# Side-chain changes at an antibody interface with an Eggerthellaceae protein

A loop aspartate stood out at this site, a negative charge beside a largely nonpolar stretch of helices and turns. The target was a predicted transcriptional regulator from Eggerthellaceae, possibly just one domain of it, and the binder was an antibody Fv. All structures and changes in binding described here were computed, and none was measured.

Target sequence: MENTSLKSQVGSNIARLRTAAGIPQGSFALMVGVSRQYLIDIESGRANPTVDVLERIAGGLDIPIRALFEDF

Starting design: VH: EVQLLESGGGLVQPGGSLRLSCAASGFTFSDYAMSWVRQAPGKGLEWVSAISSGGDSTYYADSVKGRFTISRDNSKNTLYLQMNSLRAEDTAVYYCVKNRFKFARISPSGMGSWGRGTTVTVSS VL: QSVLTQPPSVSEAPGQRVTIACSGSSSNIGAGLVSWYQQLPGKAPTLLIYYDFLRPSGVSDRFSGSKSGTSASLAISGLQSEDEADYYCAAWDDSLSGFVFGGGTKVTVL

Predicted structure:
């Protein structure tokens, strides 16, 4: 079992919430100003996004940034 | 403060037509999908229609398909519902509803702000 | 009747907790996320809960949402007279390609 990191938790939350909102990865990446590959890395927990990137992602999902850190 | 002001309701005979309008303010209208939801007297809520932020995608409940047309004018911050071939069962308060999501297409997850509603009565 | 099933009414004494069940199917609650709406007497509905459990700004933490499988629940703790209202669950239904609401639950404070 992989050690669950904060990056992995945040990444899986982003993927789950984006998918629930019906937003394709490519469209979401464009919306929040990142490359599609960078979004893939964020959602898989391989990237360490900045607070600015997380703020844009939370804005794109219309949630408070705190919600990215909660269990879904 | 988000404001949604519905108008255009009234009394109409079966088979008639009405056009509802919703004037929006307090937010960037062109960034948000919009919906119409109705409530018959003494009954629950029924979703009617939704339109994407740019107006390129529209959705309708089966009960209104082919009779109702949702549209928007982003330059006037106004949402519309053209209602044709009205039936007695279309009698309801019609609410203009702002979708929760700023940049998404039609979101499955929820409806944000609601207007006060406009009443449509279809009666002979 | 309504695609999502709610009890028609619930009641409890002030300060107590009530829960409102919302039963759906794999094409709606099971496939997506649930939202809840409060409708005070004579008023338009307002959003209480979205994404199953998130509260919009200004909504008391006495309101909480949860979901398991094809069912969802709204809980109101510390029940107050101003909580007397109708409460609706809603979800997107894939098979209908549209939003569906529960039939509504009237909450009465004894």
């Amino acid at each position: 079992m992989e050690n669950t990191s904060l990056k992995s938790q945040v990444g899986s939350n982003i993927a789950r919430l984006r998918t629930a909102a019906g937003i394709p990865q490519g469209s979401f990446a464009l919306m929040v100003g990142v490359s599609r590959q960078y979004l893939i890395d964020i959602e898989s927990g391989r990237a360490n996004p900045t607070v600015d990137v997380l703020e844009r992602i939370a804005g794109g999902l219309d949630i408070p940034i705190r919600a990215l850190f909660e269990d879904f | 403060e988000v404001q949604l002001l519905e108008s255009g309701g009234g009394l109409v005979q079966p088979g008639g037509s009405l056009r509802l309008s919703c004037a929006a303010s307090g937010f960037t209208f062109s960034d948000y999908a919009m919906s119409w939801v109705r409530q018959a007297p003494g009954k629950g809520l029924e979703w009617v229609s939704a339109i994407s932020s740019g107006g390129d995608s529209t959705y309708y409940a089966d009960s209104v398909k082919g009779r109702f047309t949702i549209s928007r004018d982003n330059s006037k911050n106004t949402l519309y519902l053209q209602m044709n071939s009205l039936r007695a069962e279309d009698t309801a308060v019609y609410y203009c509803v702002k979708n929760r999501f700023k940049f998404a297409r039609i979101s499955p997850s929820g409806m944000g702000s609601w207007g006060r509603g406009t009443t449509v009565t279809v009666s002979s | 009747q309504s695609v999502l099933t709610q009890p028609p009414s619930v009641s409890e004494a002030p300060g107590q907790r009530v829960t409102i069940a919302c039963s759906g199917s794999s094409s709606n609650i099971g496939a997506g996320l649930v939202s809840w709406y409060q409708q005070l007497p004579g008023k338009a509905p307002t959003l209480l809960i979205y994404y199953d459990f998130l509260r919009p700004s200004g909504v008391s933490d006495r309101f909480s949402g949860s979901k398991s499988g094809t069912s969802a629940s709204l809980a109101i703790s510390g029940l107050q007279s101003e909580d007397e209202a109708d409460y609706y669950c809603a979800a997107w239904d894939d098979s209908l390609s549209g939003f569906v609401f529960g039939g509504g639950t009237k909450v009465t404070v004894l």

The prefixes H: and L: mark the binder's heavy and light chains, and unprefixed residues belong to the target. Numbering is sequential along each chain and follows no antibody convention. Initially, CDR-H3 paired H:Arg100 with Asp62 and reached Ala21, Pro24, Met31 and Leu61, while the light chain covered Leu17, Ala20, Ile63, Ala67 and Phe72. A script chose the substitutions, and each trial was built on and compared with the best design so far, called the reference.

Trial 1. H:R105H, in CDR-H3, was predicted to be neutral. The arginine had rested against Pro24. Histidine kept that contact, touched Gly22 and formed a main-chain hydrogen bond with it. Such a bond needs no particular side chain, and the added contacts brought no evident advantage. The starting design remained the reference.

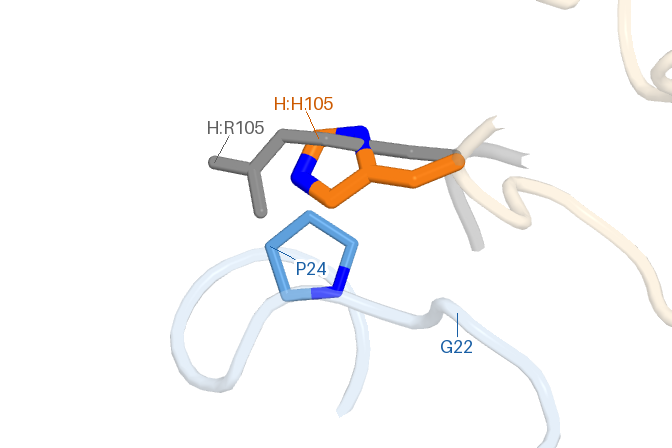
H:R105H beside Gly22 and Pro24, with the old binder laid onto the new pose, the old side chain gray, the new one orange and target residues blue. Only one of the repeated predictions is pictured each time, with dashes for its possible hydrogen bonds; only those that persist from model to model count as bonds in the text.

Trial 2. With H:R100T in CDR-H3 and L:L33F in CDR-L1, predicted binding was weaker. H:Arg100 had formed a salt bridge with Asp62, and L:Leu33 had lain against Ala20. The variant could not be placed reliably. Short, uncharged threonine cannot make a salt bridge, but this trial alone could not separate the two changes. Neither was kept.

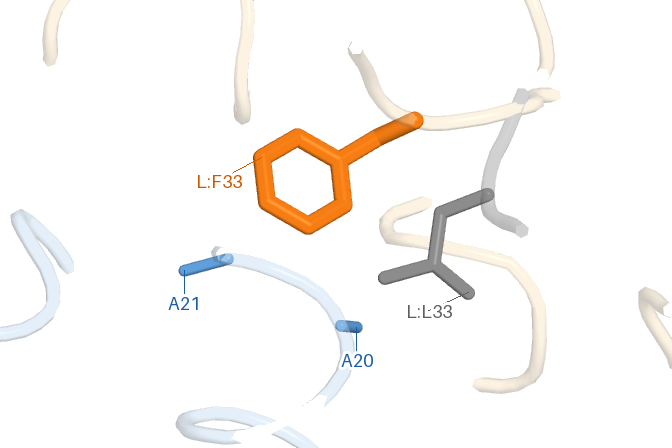
L:L33F near Ala20 and Ala21.

Trial 3. H:S109F/L:Y50F/L:F53I was expected to reduce affinity greatly and was discarded. In the reference, H:Ser109 grazed Ala20 and Ala21, the framework residue L:Tyr50 hydrogen-bonded to the Asp62 backbone, and L:Phe53 in CDR-L2 met Phe72. No dependable pose emerged. Crowding at H:109, the missing tyrosine hydroxyl and the lost aromatic pairing were all plausible causes.

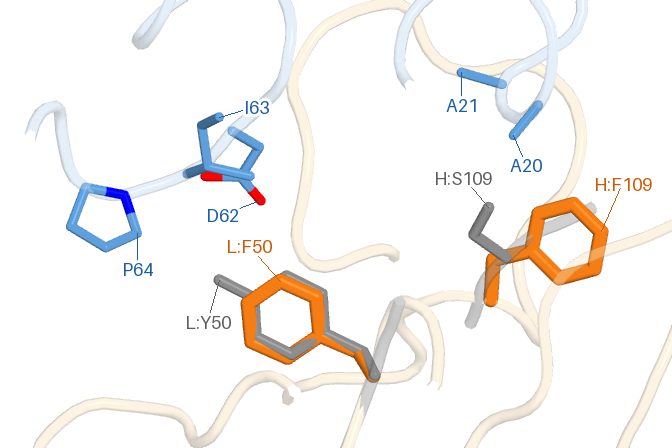
H:S109F/L:Y50F laid onto the earlier pose, with Ala20, Ala21, Asp62, Ile63 and Pro64.

Trial 4. L:L33F on its own was predicted to be beneficial and became the reference. Where leucine had reached only Ala20, phenylalanine contacted Arg16, Leu17, Ala20 and Phe72, and L:Tyr50 also settled against Ile63. The broad ring apparently covered this patch more fully. In hindsight, H:R100T was the likely source of the loss in trial 2.

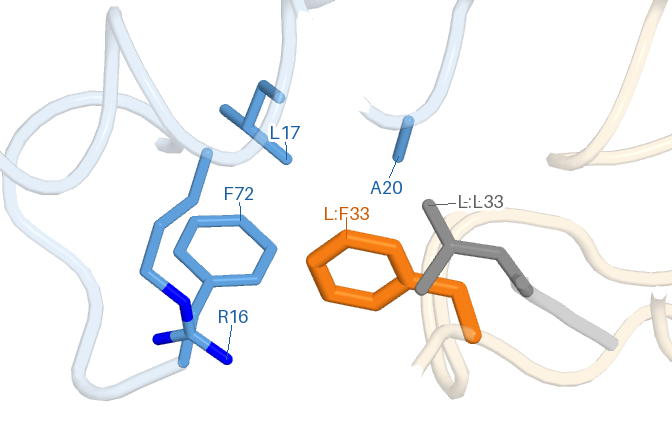
L:L33F with Arg16, Leu17, Ala20 and Phe72.

Trial 5. Predicted binding was far weaker with L:Y50K, which was dropped. Tyrosine had combined a hydrogen bond to the Asp62 backbone with nonpolar contact at Ile63. The lysine variant had no trustworthy pose. Despite the nearby acid, this position seemed to call for a rigid ring tipped with a hydroxyl, which a flexible cation could not replace.

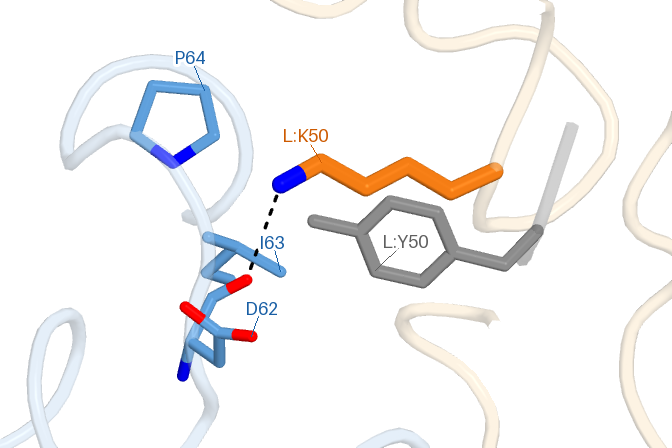
L:Y50K near Asp62, Ile63 and Pro64.

Trial 6. H:F103W/H:S109A, both in CDR-H3, was expected to enhance affinity, and the pair was carried forward. Phenylalanine had touched only Met31, whereas the larger tryptophan spread across Ser27, Leu30 and Met31. Alanine turned the serine's glancing contact into packing against Ala20, and H:Ser107 gained a hydrogen bond to the Ala21 backbone. Better nonpolar coverage probably helped, though neither substitution was tested alone.

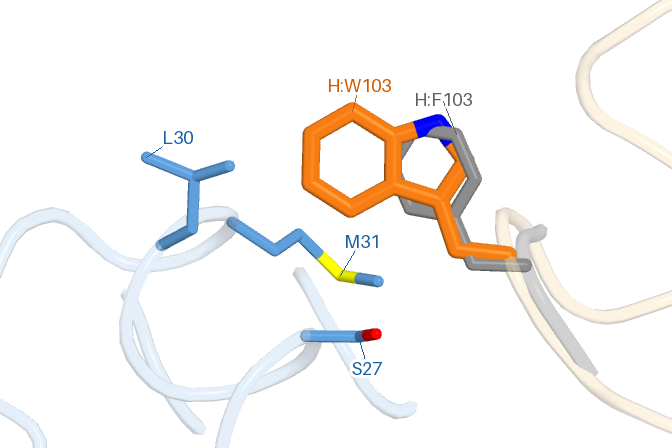
H:F103W against Ser27, Leu30 and Met31.

Trial 7. H:S53L/H:R100K/H:A104G was superior by the score and became the reference. Position H:53, in CDR-H2, had no lasting target contact before or after. Lysine preserved the salt bridge and packing with Asp62 but lost arginine's hydrogen bond to its backbone. H:Ala104 had sat against Gly22, while glycine only skimmed Ala21, Gly22 and Ile23. These contacts did not explain the gain, although they suggested that either cation could serve at H:100.

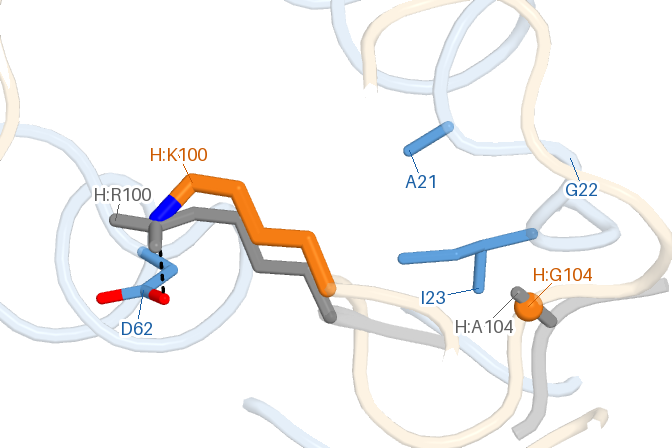
H:A104G/H:R100K with Ala21, Gly22, Ile23 and Asp62.

Trial 8. H:R105N/H:P108S gave stronger predicted binding, and both CDR-H3 substitutions were retained. By now H:Arg105 had a main-chain hydrogen bond to Gly22, which asparagine preserved. H:Pro108 had simply leaned on Ala20, whereas serine bonded to its backbone through both main chain and side chain. Unlike proline, serine has an amide hydrogen and a hydroxyl to offer the end of a helix. That was a plausible source of the gain, but it was not isolated.

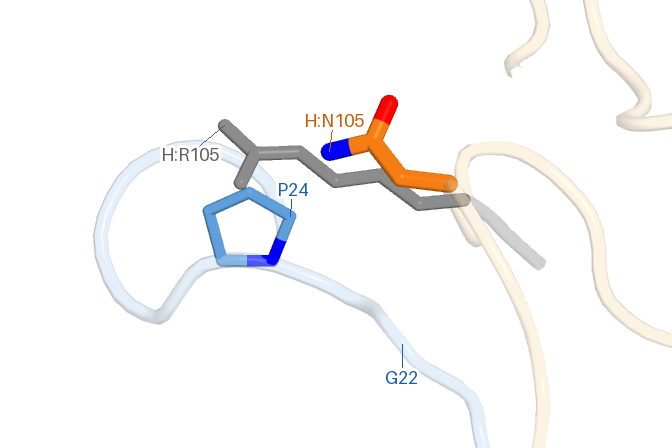
H:R105N beside Gly22 and Pro24.

Trial 9. H:I106L/H:S107N/L:Y51R was predicted to be strongly deleterious, so the reference stood. H:Ile106 had hardly met Gly22, but H:Ser107 had bonded to the Ala20 backbone and rested on Ala21. In CDR-L2, L:Tyr51 had bonded to the Leu17 backbone while lying against Leu17 and Ile63. The variant's placement was uncertain. A charge among those nonpolar residues, or a larger side chain at H:107, could have disrupted the fit.

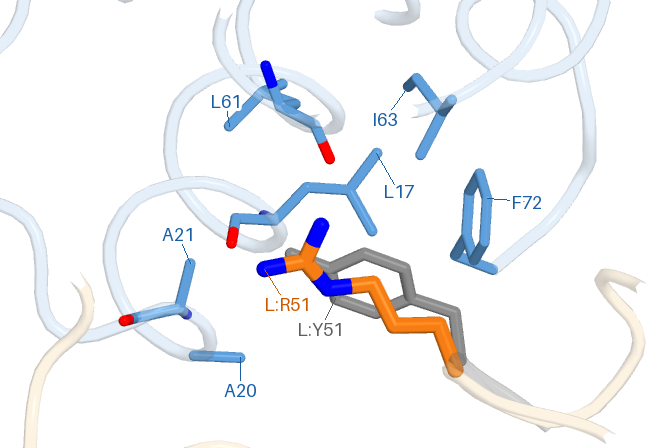
L:Y51R laid onto the earlier pose, with Leu17, Ala20, Ala21, Leu61, Ile63 and Phe72.

Trial 10. H:A109G was expected to reduce affinity and was not kept. Glycine maintained the main-chain hydrogen bond with Ala20 but lost alanine's packing against it. The methyl group therefore seemed useful, whether by filling space or by restraining the loop.

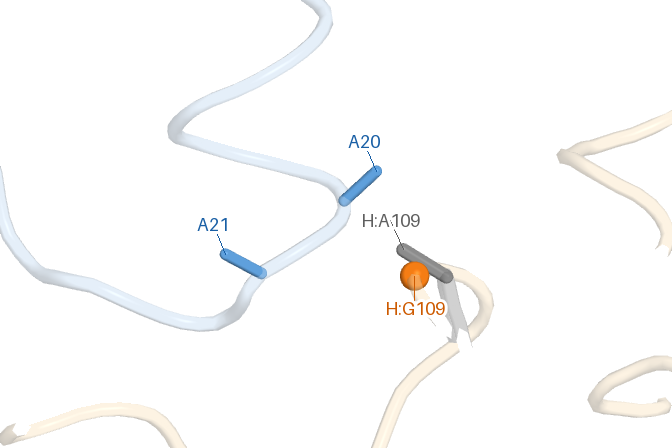
H:A109G next to Ala20 and Ala21.

Trial 11. L:F33Y/L:F53Y was far inferior by the score and was set aside. L:Phe33 had contacted Arg16, Leu17, Ala20 and Phe72, and L:Phe53 had lain against Glu70 and Phe72. Each substitution added only a hydroxyl, yet no convincing pose remained. One or both hydroxyls may have lacked room or a hydrogen-bonding partner.

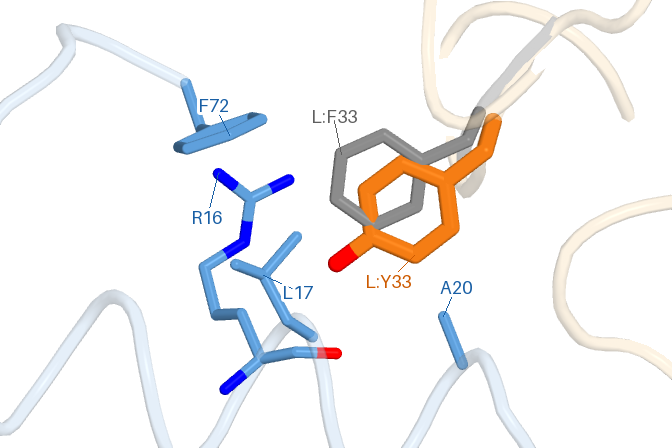
L:F33Y laid onto the earlier pose, with Arg16, Leu17, Ala20 and Phe72.

Trial 12. H:I106T left predicted binding essentially unchanged, and isoleucine stayed. The old side chain had brushed Gly22, and threonine made similarly faint contact with Ala20, Ala21 and Gly22. Tolerance of a smaller, polar residue suggested that this CDR-H3 side chain contributed little.

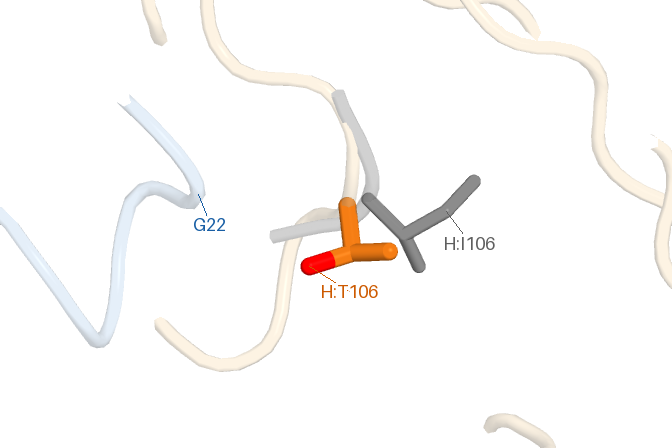
H:I106T near Gly22.

Trial 13. For H:S108D/L:F53G, predicted binding was much weaker, and neither change was adopted. H:Ser108 had hydrogen-bonded to the Ala20 backbone, and L:Phe53 had covered Glu70 and Phe72. The complex could not be modelled with confidence. Aspartate cannot normally donate a side-chain hydrogen bond to a carbonyl, and glycine removed the ring altogether, so either could have been responsible.

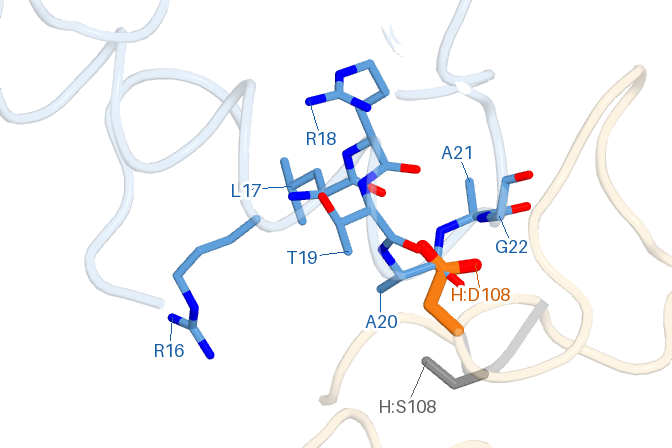
H:S108D laid onto the earlier pose, with Arg16, Leu17, Ala20, Ala21, Gly22 and neighbouring residues.

Trial 14. L:Y51L/L:F53Y was expected to reduce affinity sharply and was discarded. Again there was no reliable pose. Leucine could offer nonpolar surface to Leu17 and Ile63, but not tyrosine's hydrogen bond to the Leu17 backbone. L:F53Y, which altered the ring beside Glu70 and Phe72, had also appeared in trial 11. That made it suspect, although it was never tried alone.

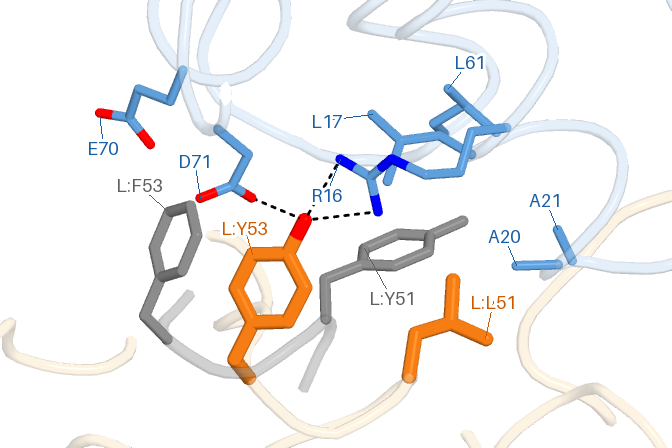
L:Y51L/L:F53Y with Arg16, Leu17, Ala20, Ala21, Leu61, Glu70 and Asp71.

Trial 15. H:W103G/H:G104A was predicted to be highly deleterious and was not kept. Tryptophan's coverage of Ser27, Leu30 and Met31 gave way to slight contact with Ile23, Pro24 and Met31, and H:Lys102 lost its hold on Met31. Alanine regained packing on Gly22, and H:Ser107 bonded to the Ala21 backbone, without compensating. Since earlier references had accommodated H:Ala104, losing the tryptophan was the likelier cause.

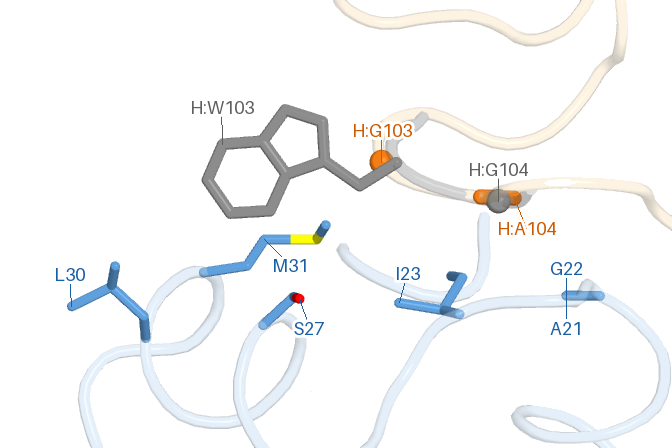
H:W103G/H:G104A with Ala21, Gly22, Ile23, Ser27, Leu30 and Met31.

The best design overall came from trial 8 and carried H:S53L/H:R100K/H:F103W/H:A104G/H:R105N/H:P108S/H:S109A/L:L33F. Its interface was modelled with confidence, and its predicted binding was far stronger than that of the starting design.

Final design: VH: EVQLLESGGGLVQPGGSLRLSCAASGFTFSDYAMSWVRQAPGKGLEWVSAISLGGDSTYYADSVKGRFTISRDNSKNTLYLQMNSLRAEDTAVYYCVKNKFKWGNISSAGMGSWGRGTTVTVSS VL: QSVLTQPPSVSEAPGQRVTIACSGSSSNIGAGFVSWYQQLPGKAPTLLIYYDFLRPSGVSDRFSGSKSGTSASLAISGLQSEDEADYYCAAWDDSLSGFVFGGGTKVTVL

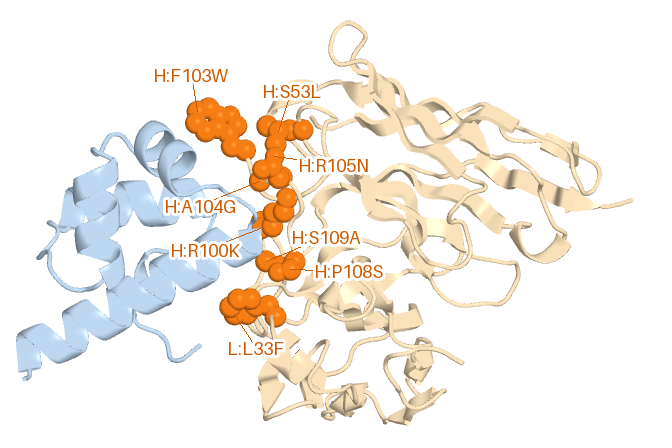
The final complex, with the target pale blue, the binder pale orange and side chains that differ from the start as orange spheres.

The predictions favored a binder that covered the target's nonpolar patches with aromatic rings: tryptophan at H:103 for Leu30 and Met31, and phenylalanine at L:33 and L:53 for the surface around Phe72. H:Phe101, never varied, covered Ala21 and Leu61. They also favored lysine or arginine at H:100 to pair with Asp62, and tyrosines at L:50 and L:51 to flank Ile63 while bonding to the target's backbone. Around Ala20 to Gly22, the preferred CDR-H3 loop made backbone hydrogen bonds, with small residues at H:107 to H:109 and a methyl group at the last of these. Positions H:105 and H:106 were more forgiving.

The clearest changes to avoid were lysine at L:50 and glycine at H:109. On evidence from combined substitutions, the predictions also argued against removing the H:100 charge or the H:103 ring, replacing L:Tyr51 or L:Phe53, adding a hydroxyl at L:33, or placing bulk or negative charge at H:107 to H:109.